# Nanobody variants against the mRNA interferase YafQ

The site on YafQ, an mRNA interferase from Bacteroidota, poses a problem of mixed chemistry. Aromatic and aliphatic side chains lie among lysines and acidic residues on a largely helical surface, so a binder has to accommodate both oily and charged groups.

Target sequence: MFEVVFTGTFKKDYKRCIKHRLGISALDELIKQLEKTGTVPRTNKPHLLSGNLSGYWECHVKPDWLLIWLKDETNKVITLVGTGTHFDLFR

Starting nanobody (VHH): QLQLVESGGGLVQAGGSMRLSCAASGTIENWAIGWHRQAPGKQRELVAKILFDIPEYDDSVKGRFTISRDNTKNTVYLQMNSLKVEDTAVYYCAAARGLGSPPAYWGQGTQVTVSS

A model of the two together, with the target as the first chain:
């Protein structure tokens, strides 16, 4: 089991997803899996980011919808840092 | 291991108002806290829920009920105005991991009775 931490930036992104009527159940399900196992299914294409975001994980909630987190394996903590389209996350 | 305790229910005349409280045993900041109700012979139904500062309401209560939270007191409130006899039910507080998730924890319930 992992402790899940919500950043202020993630809370803003979550609110945007609700306003745009994105299927929030898909995101909630991935967050539950991160809490349970620290991972998401391969079909969500999880991978480590590089460059300025080195050490961050990313996956696809849906094709145009990303979820970004930090994983601390030692302390069993998942920090949710952002979600949304590439444009919304990196603009 | 979040424990939820409802209070504030009772008897009220139609057209009246009532405020329900849900006190949690721990921090609620990252929980979606909601109110469900169950009338005699009916299935339990969602009334309202709130995560962060994002409230959601069932259409039958929009404009009449207001959900709010006080994270410093770990308490969620349901202000019920313009009450109708069909609002009579046992009201349950519930906690879920997100707005699109089923509840993980439930309170014991508080009776609300609206008389004509």
């Amino acid at each position: 089991m992992f402790e899940v931490v919500f950043t202020g930036t993630f809370k803003k992104d979550y609110k945007r997803c609700i306003k745009h009527r994105l299927g929030i159940s898909a995101l909630d399900e991935l967050i539950k899996q991160l809490e349970k196992t620290g991972t998401v299914p391969r079909t969500n294409k999880p991978h480590l980011l590089s460059g300025n975001l080195s050490g961050y994980w990313e996956c696809h909630v849906k094709p145009d919808w990303l979820l970004i987190w930090l994983k601390d394996e030692t302390n069993k903590v998942i920090t949710l840092v952002g979600t949304g389209t590439h444009f919304d996350l990196f603009r | 291991q979040l424990q939820l305790v409802e209070s504030g229910g009772g008897l009220v005349q139609a057209g009246g108002s009532m405020r329900l409280s849900c006190a949690a045993s721990g921090t609620i900041e990252n929980w979606a806290i909601g109110w469900h109700r169950q009338a005699p012979g009916k299935q339990r139904e969602l009334v309202a829920k709130i995560l962060f500062d994002i409230p959601e309401y069932d259409d039958s209560v929009k404009g009449r009920f207001t959900i709010s939270r006080d994270n410093t007191k770990n308490t969620v409130y349901l202000q019920m105005n313009s009450l109708k006899v069909e609002d009579t039910a046992v009201y349950y507080c519930a906690a879920a991991r997100g707005l699109g998730s089923p509840p993980a924890y439930w309170g014991q319930g508080t009776q609300v009775t609206v008389s004509s």

All structures here are computed, and the effect of each replacement is inferred from the predicted interface rather than measured. Numbering is sequential along each chain and follows no antibody scheme.

At the start, the binder's CDR1 pairs Glu29 with target Lys11 and rests Asn30 on target Phe6. In CDR2, Leu51, Phe52 and Ile54 together cover target Phe6, Lys11, Tyr14 and Lys15, while Asp53 forms a salt bridge with that last lysine. In CDR3, Arg97 pairs with target Glu35, Leu99 lies against target Tyr14 and Ile18, and the Gly100 backbone hydrogen-bonds to target Ser25 and Asp28. This design is the first running best, and every replacement is made in the binder.

Trial 1. Changing serine 101 to tyrosine in CDR3 reduces predicted binding. The serine only grazes target Asp28, and with tyrosine the model cannot place the binder reliably. The rigid ring may fit poorly here, but there are no dependable contacts to confirm that.

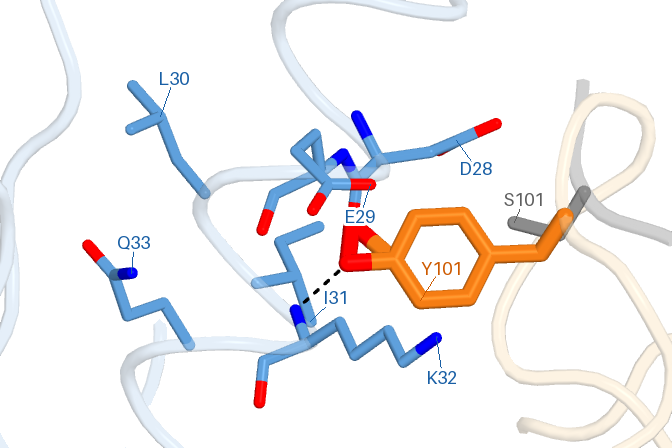
Serine 101 to tyrosine near target Asp28, Glu29 and Lys32, with the old side chain gray, the new one orange and target residues blue. Here and below, any dashes link polar atoms that lie close in one sampled model; the text counts only contacts that most of the models share.

Trial 2. Glycine 98 to asparagine, also in CDR3, is computed to be unfavorable. Glycine sits just within reach of target Tyr14 and Asp28, whereas the variant has no trustworthy pose. A polar amide may suit this spot poorly, and the starting design stays.

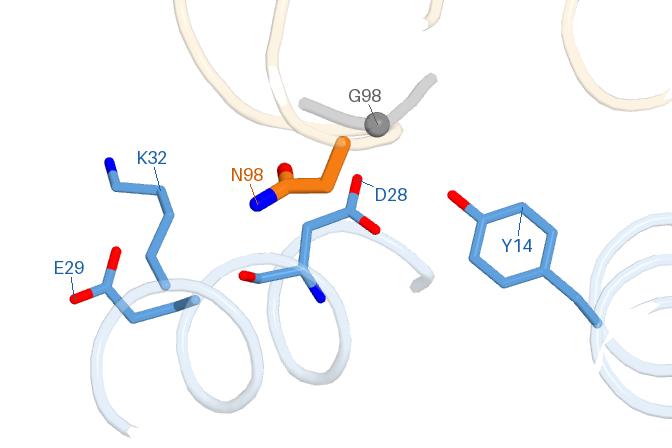
Glycine 98 to asparagine, laid onto the earlier pose, with target Tyr14, Asp28, Glu29 and Lys32.

Trial 3. With serine 101 to leucine, predicted binding is much stronger. Where serine hardly meets target Asp28, leucine packs against both Asp28 and Glu29 of the target, probably using the carbon portions of these acidic residues. Binder Ile54 also gains contact with target Tyr14 and Ile18. A branched aliphatic group seems to fit the helix in a way tyrosine does not, and this becomes the running best.

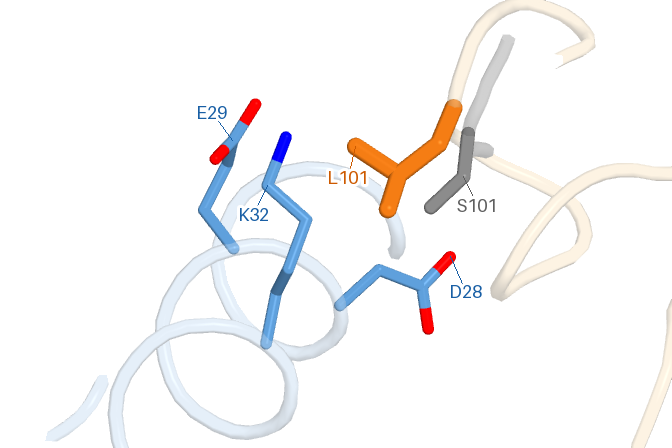
Serine 101 to leucine, with target Asp28, Glu29 and Lys32.

Trial 4. Isoleucine 54 to glutamine in CDR2 makes the design far less likely to bind, by the model. Isoleucine spans target Tyr14, Lys15 and Ile18, and with glutamine no reliable arrangement emerges. The ring, lysine stem and aliphatic side chain offer a greasy surface, which plausibly gives an amide little in return for shedding its water.

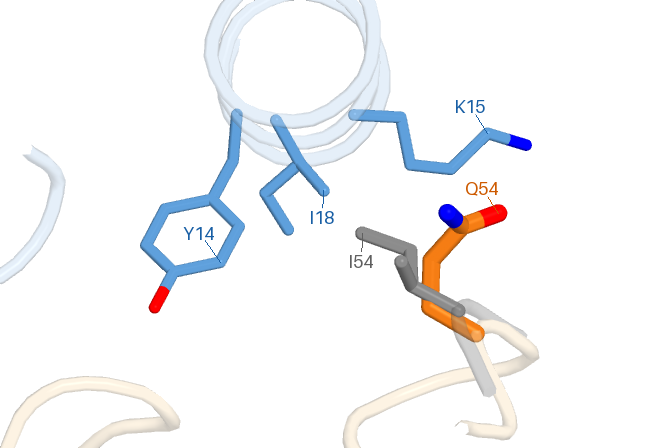
Isoleucine 54 to glutamine, with target Tyr14, Lys15 and Ile18.

Trial 5. Phenylalanine 52 to valine in CDR2, together with glycine 100 to lysine in CDR3, sharply reduces predicted binding. Beforehand, the ring covers target Phe6, Lys11 and Tyr14, and the glycine backbone bonds to target Asp28. Afterward, the binder's placement is uncertain. Lost aromatic surface or a crowded loop could each be responsible.

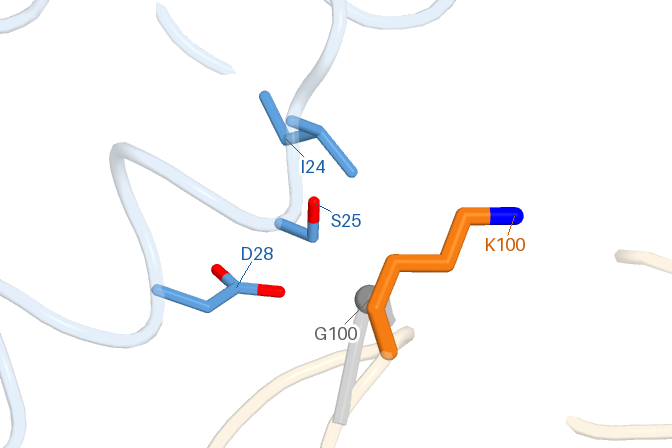
Glycine 100 to lysine, with target Ile24, Ser25 and Asp28.

Trial 6. Changing glutamate 56 to isoleucine in CDR2 improves predicted binding. Both side chains merely brush target Ile18, so the contacts do not explain the gain, though removing a charge beside a hydrophobic patch may help. Ile56 joins Leu101 in the running best.

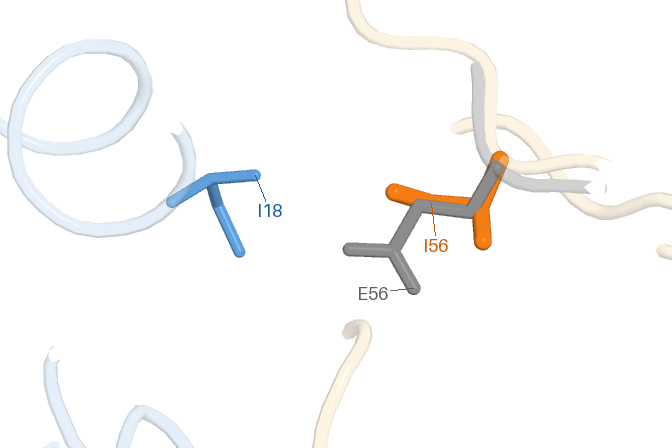
Glutamate 56 to isoleucine, with target Ile18.

Trial 7. For leucine 99 to histidine in CDR3, predicted binding is weaker. The backbone hydrogen bonds to target Tyr14 and Asp28 survive, as does packing against target Ile18, but the side chain no longer lies against Tyr14. Binder Ile56 settles onto target Ile18, apparently without making up for the lost cover on the tyrosine.

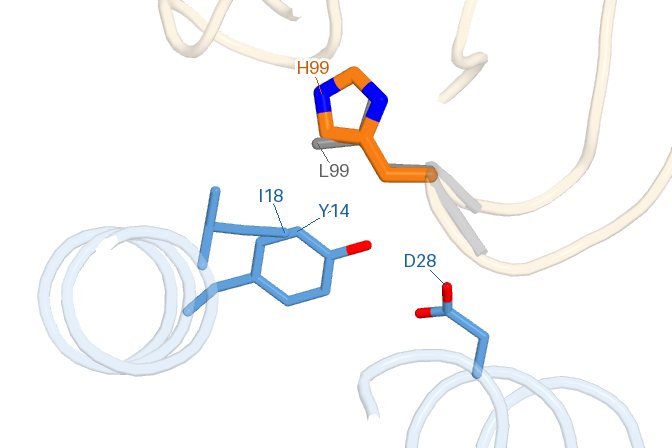
Leucine 99 to histidine, with target Tyr14, Ile18 and Asp28.

Trial 8. Leucine 51 to tyrosine in CDR2 leaves predicted binding essentially unchanged. Either residue leans on target Tyr14, and the larger one finds no additional partner. The running best keeps its leucine.

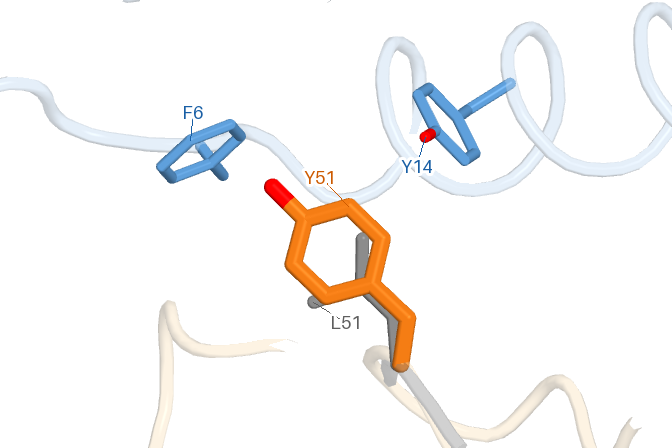
Leucine 51 to tyrosine, with target Phe6 and Tyr14.

Trial 9. Aspartate 53 to tyrosine in CDR2, combined with arginine 97 to serine in CDR3, is computed to be strongly unfavorable. The aspartate pairs with target Lys15, while the arginine lies along target Lys32 and pairs with target Glu35. Neither new residue holds a steady contact, and the binder shifts. The two salt bridges may help set its orientation, although their separate contributions are unresolved.

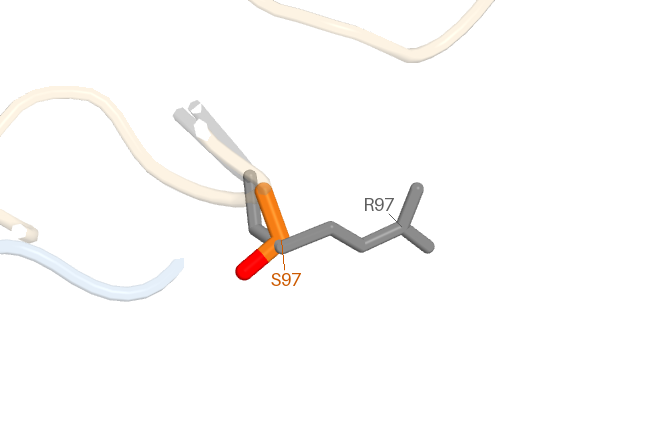
Arginine 97 to serine, with the old binder laid onto the new pose and no target residue near enough to draw.

Trial 10. With leucine 51 to isoleucine and arginine 97 to glutamine, predicted binding is much weaker. Position 51 still meets target Tyr14, although binder Ile54 loses that contact. Glutamine gives up the packing against target Lys32 and offers target Glu35 a neutral hydrogen bond in place of a salt bridge. Lost charge pairing would fit the previous trial too, but the isoleucine may share the blame.

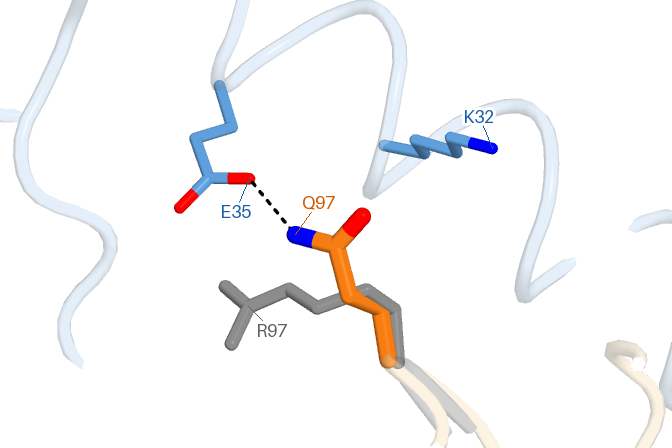
Arginine 97 to glutamine, with target Lys32 and Glu35.

Trial 11. Phenylalanine 52 to tryptophan, together with glycine 98 to leucine, is computed to be favorable. The indole keeps target Phe6, Lys11 and Tyr14 and extends to Phe10. Leucine packs against target Phe6, Asp28 and Ile31, where glycine offers almost no contact. Binder Gly100 regains its backbone bond to target Ser25, while binder Leu99 loses its bond to target Asp28. Both replacements plausibly bury more hydrophobic surface, and they enter the running best as a pair, with neither credited alone.

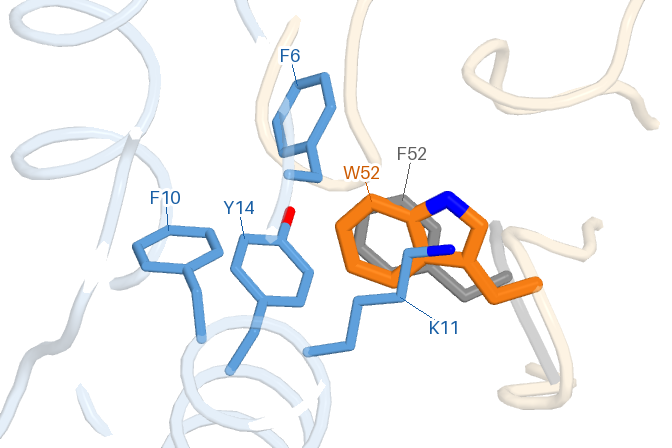
Phenylalanine 52 to tryptophan, with target Phe6, Phe10, Lys11 and Tyr14.

Trial 12. Changing leucine 98 to asparagine greatly reduces predicted binding. Asparagine retains target Asp28 but loses target Phe6 and Ile31. The two side chains are similar in size, which points to hydrophobic character as the useful property and agrees with asparagine's poor showing in trial 2.

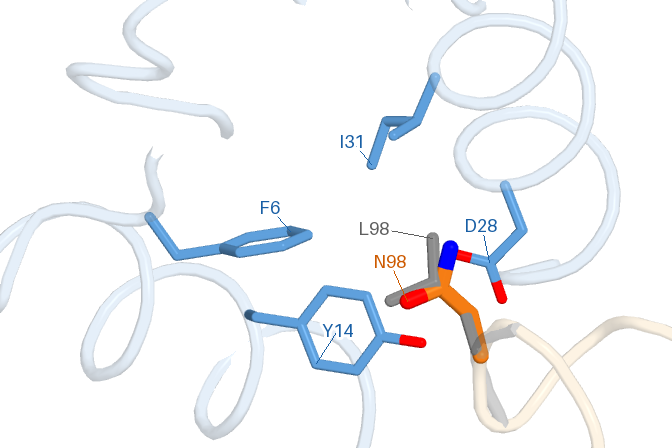
Leucine 98 to asparagine, with target Phe6, Tyr14, Asp28 and Ile31.

Trial 13. Leucine 99 to isoleucine leaves the design about as likely to bind, by the model. The isomer preserves the backbone bond to target Tyr14 and, unlike histidine, the packing against both Tyr14 and Ile18. Aliphatic character seems to matter more than the branch point. Leu99 stays in the running best.

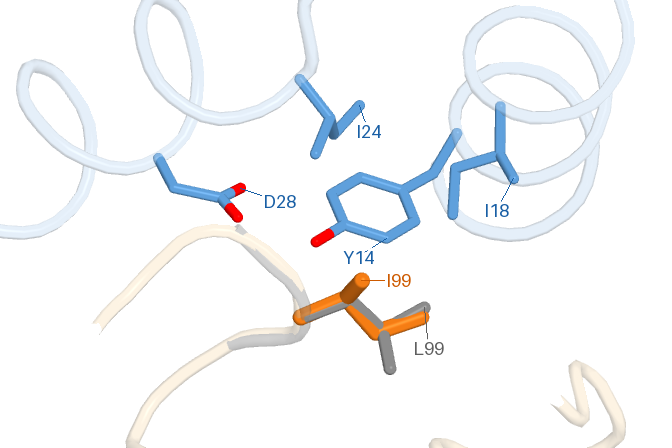
Leucine 99 to isoleucine, with target Tyr14, Ile18, Ile24 and Asp28.

Trial 14. With leucine 51 to phenylalanine, predicted binding is weaker. Contact with target Tyr14 persists, but binder Trp52 loses target Phe10, and binder Ile54 loses target Tyr14 and Ile18. The ring may displace its neighbours. Size alone is an incomplete explanation, since tyrosine is tolerated in trial 8, albeit before Trp52 and Leu98 enter the binder.

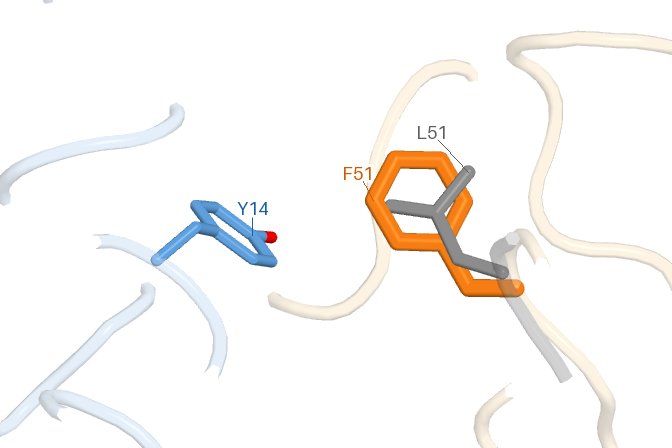
Leucine 51 to phenylalanine, with target Tyr14.

Trial 15. Leucine 51 to tryptophan is computed to be highly unfavorable. Leucine rests on target Tyr14, whereas the variant yields no dependable complex. An indole may be hard to accommodate beside binder Trp52, though that remains conjecture without a pose.

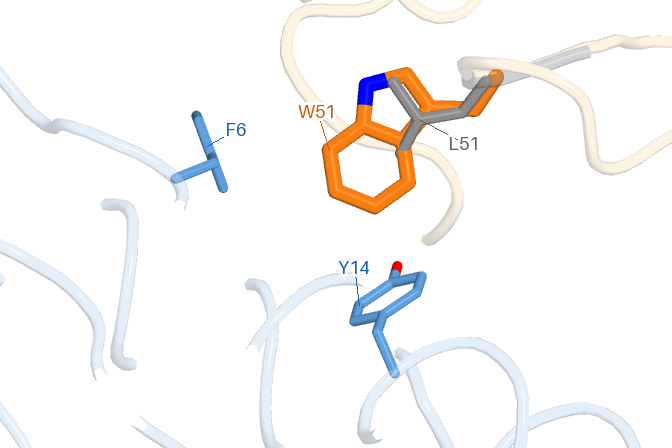
Leucine 51 to tryptophan, with target Phe6 and Tyr14.

Trial 16. Asparagine 30 to tryptophan in CDR1, with glycine 100 to lysine, leaves predicted binding greatly reduced. Position 30 extends from target Phe6 to Phe10 and Lys11. The lysine lies against target Ile24, Ser25 and Asp28, keeping the backbone bond to Asp28 but losing the one to Ser25. Binder Glu29, Trp52 and Leu98 gain contacts with target Lys11, Lys15 and Tyr14, respectively. However, binder Trp52 leaves target Phe6 and Phe10, and binder Ile54 leaves target Tyr14. The two tryptophans may compete for one patch, or the lysine may distort CDR3; the trial cannot separate these effects.

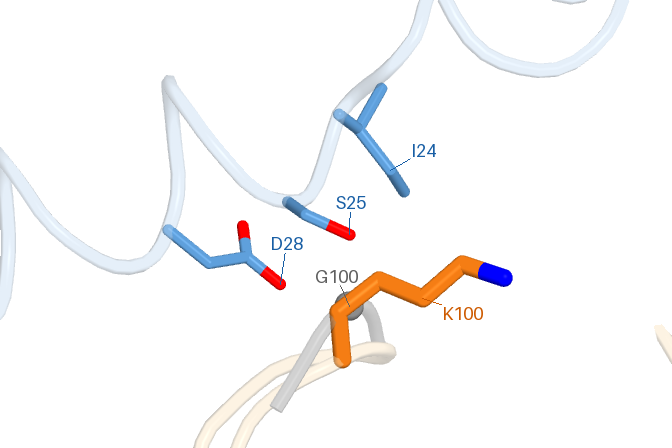
Glycine 100 to lysine, with target Ile24, Ser25 and Asp28.

The best design overall comes from trial 11 and carries phenylalanine 52 to tryptophan, glutamate 56 to isoleucine, glycine 98 to leucine and serine 101 to leucine. Its interface is modelled with confidence, and its predicted binding is much stronger than that of the start.

Final sequence: QLQLVESGGGLVQAGGSMRLSCAASGTIENWAIGWHRQAPGKQRELVAKILWDIPIYDDSVKGRFTISRDNTKNTVYLQMNSLKVEDTAVYYCAAARLLGLPPAYWGQGTQVTVSS

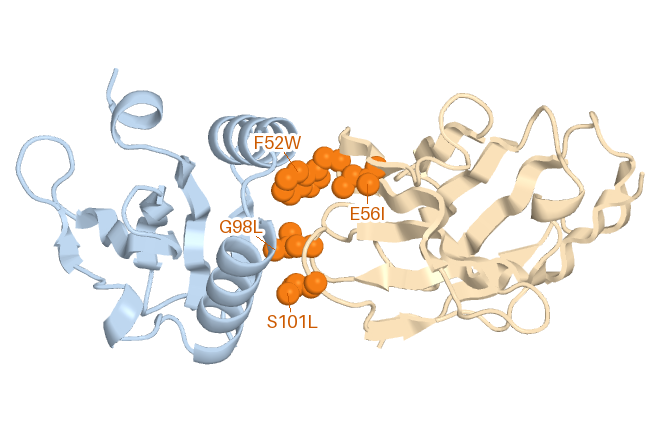
The whole final complex, with the target pale blue, the binder pale orange and side chains that differ from the start as orange spheres.

Against this target, the predictions favor hydrophobic packing from CDR2 and CDR3, supported by complementary charges. A large aromatic at binder position 52 and leucine at 98 cover the region around target Phe6. Leucine at 51, isoleucine at 54 and either of the two at 99 gather around target Tyr14. Leucine suits position 101, against the helix bearing target Asp28, and isoleucine is preferred to glutamate at 56 despite making little contact.

The predictions also favor keeping binder Asp53 and Arg97 opposite target Lys15 and Glu35, and binder Gly100 with its backbone hydrogen bonds, although that evidence, like the evidence at 52, comes from paired replacements. They argue against the polar residues tried at 54, 98 and 99, tyrosine at 101, and phenylalanine or tryptophan at 51. Added bulk appears useful only where it extends the packing without dislodging its neighbours.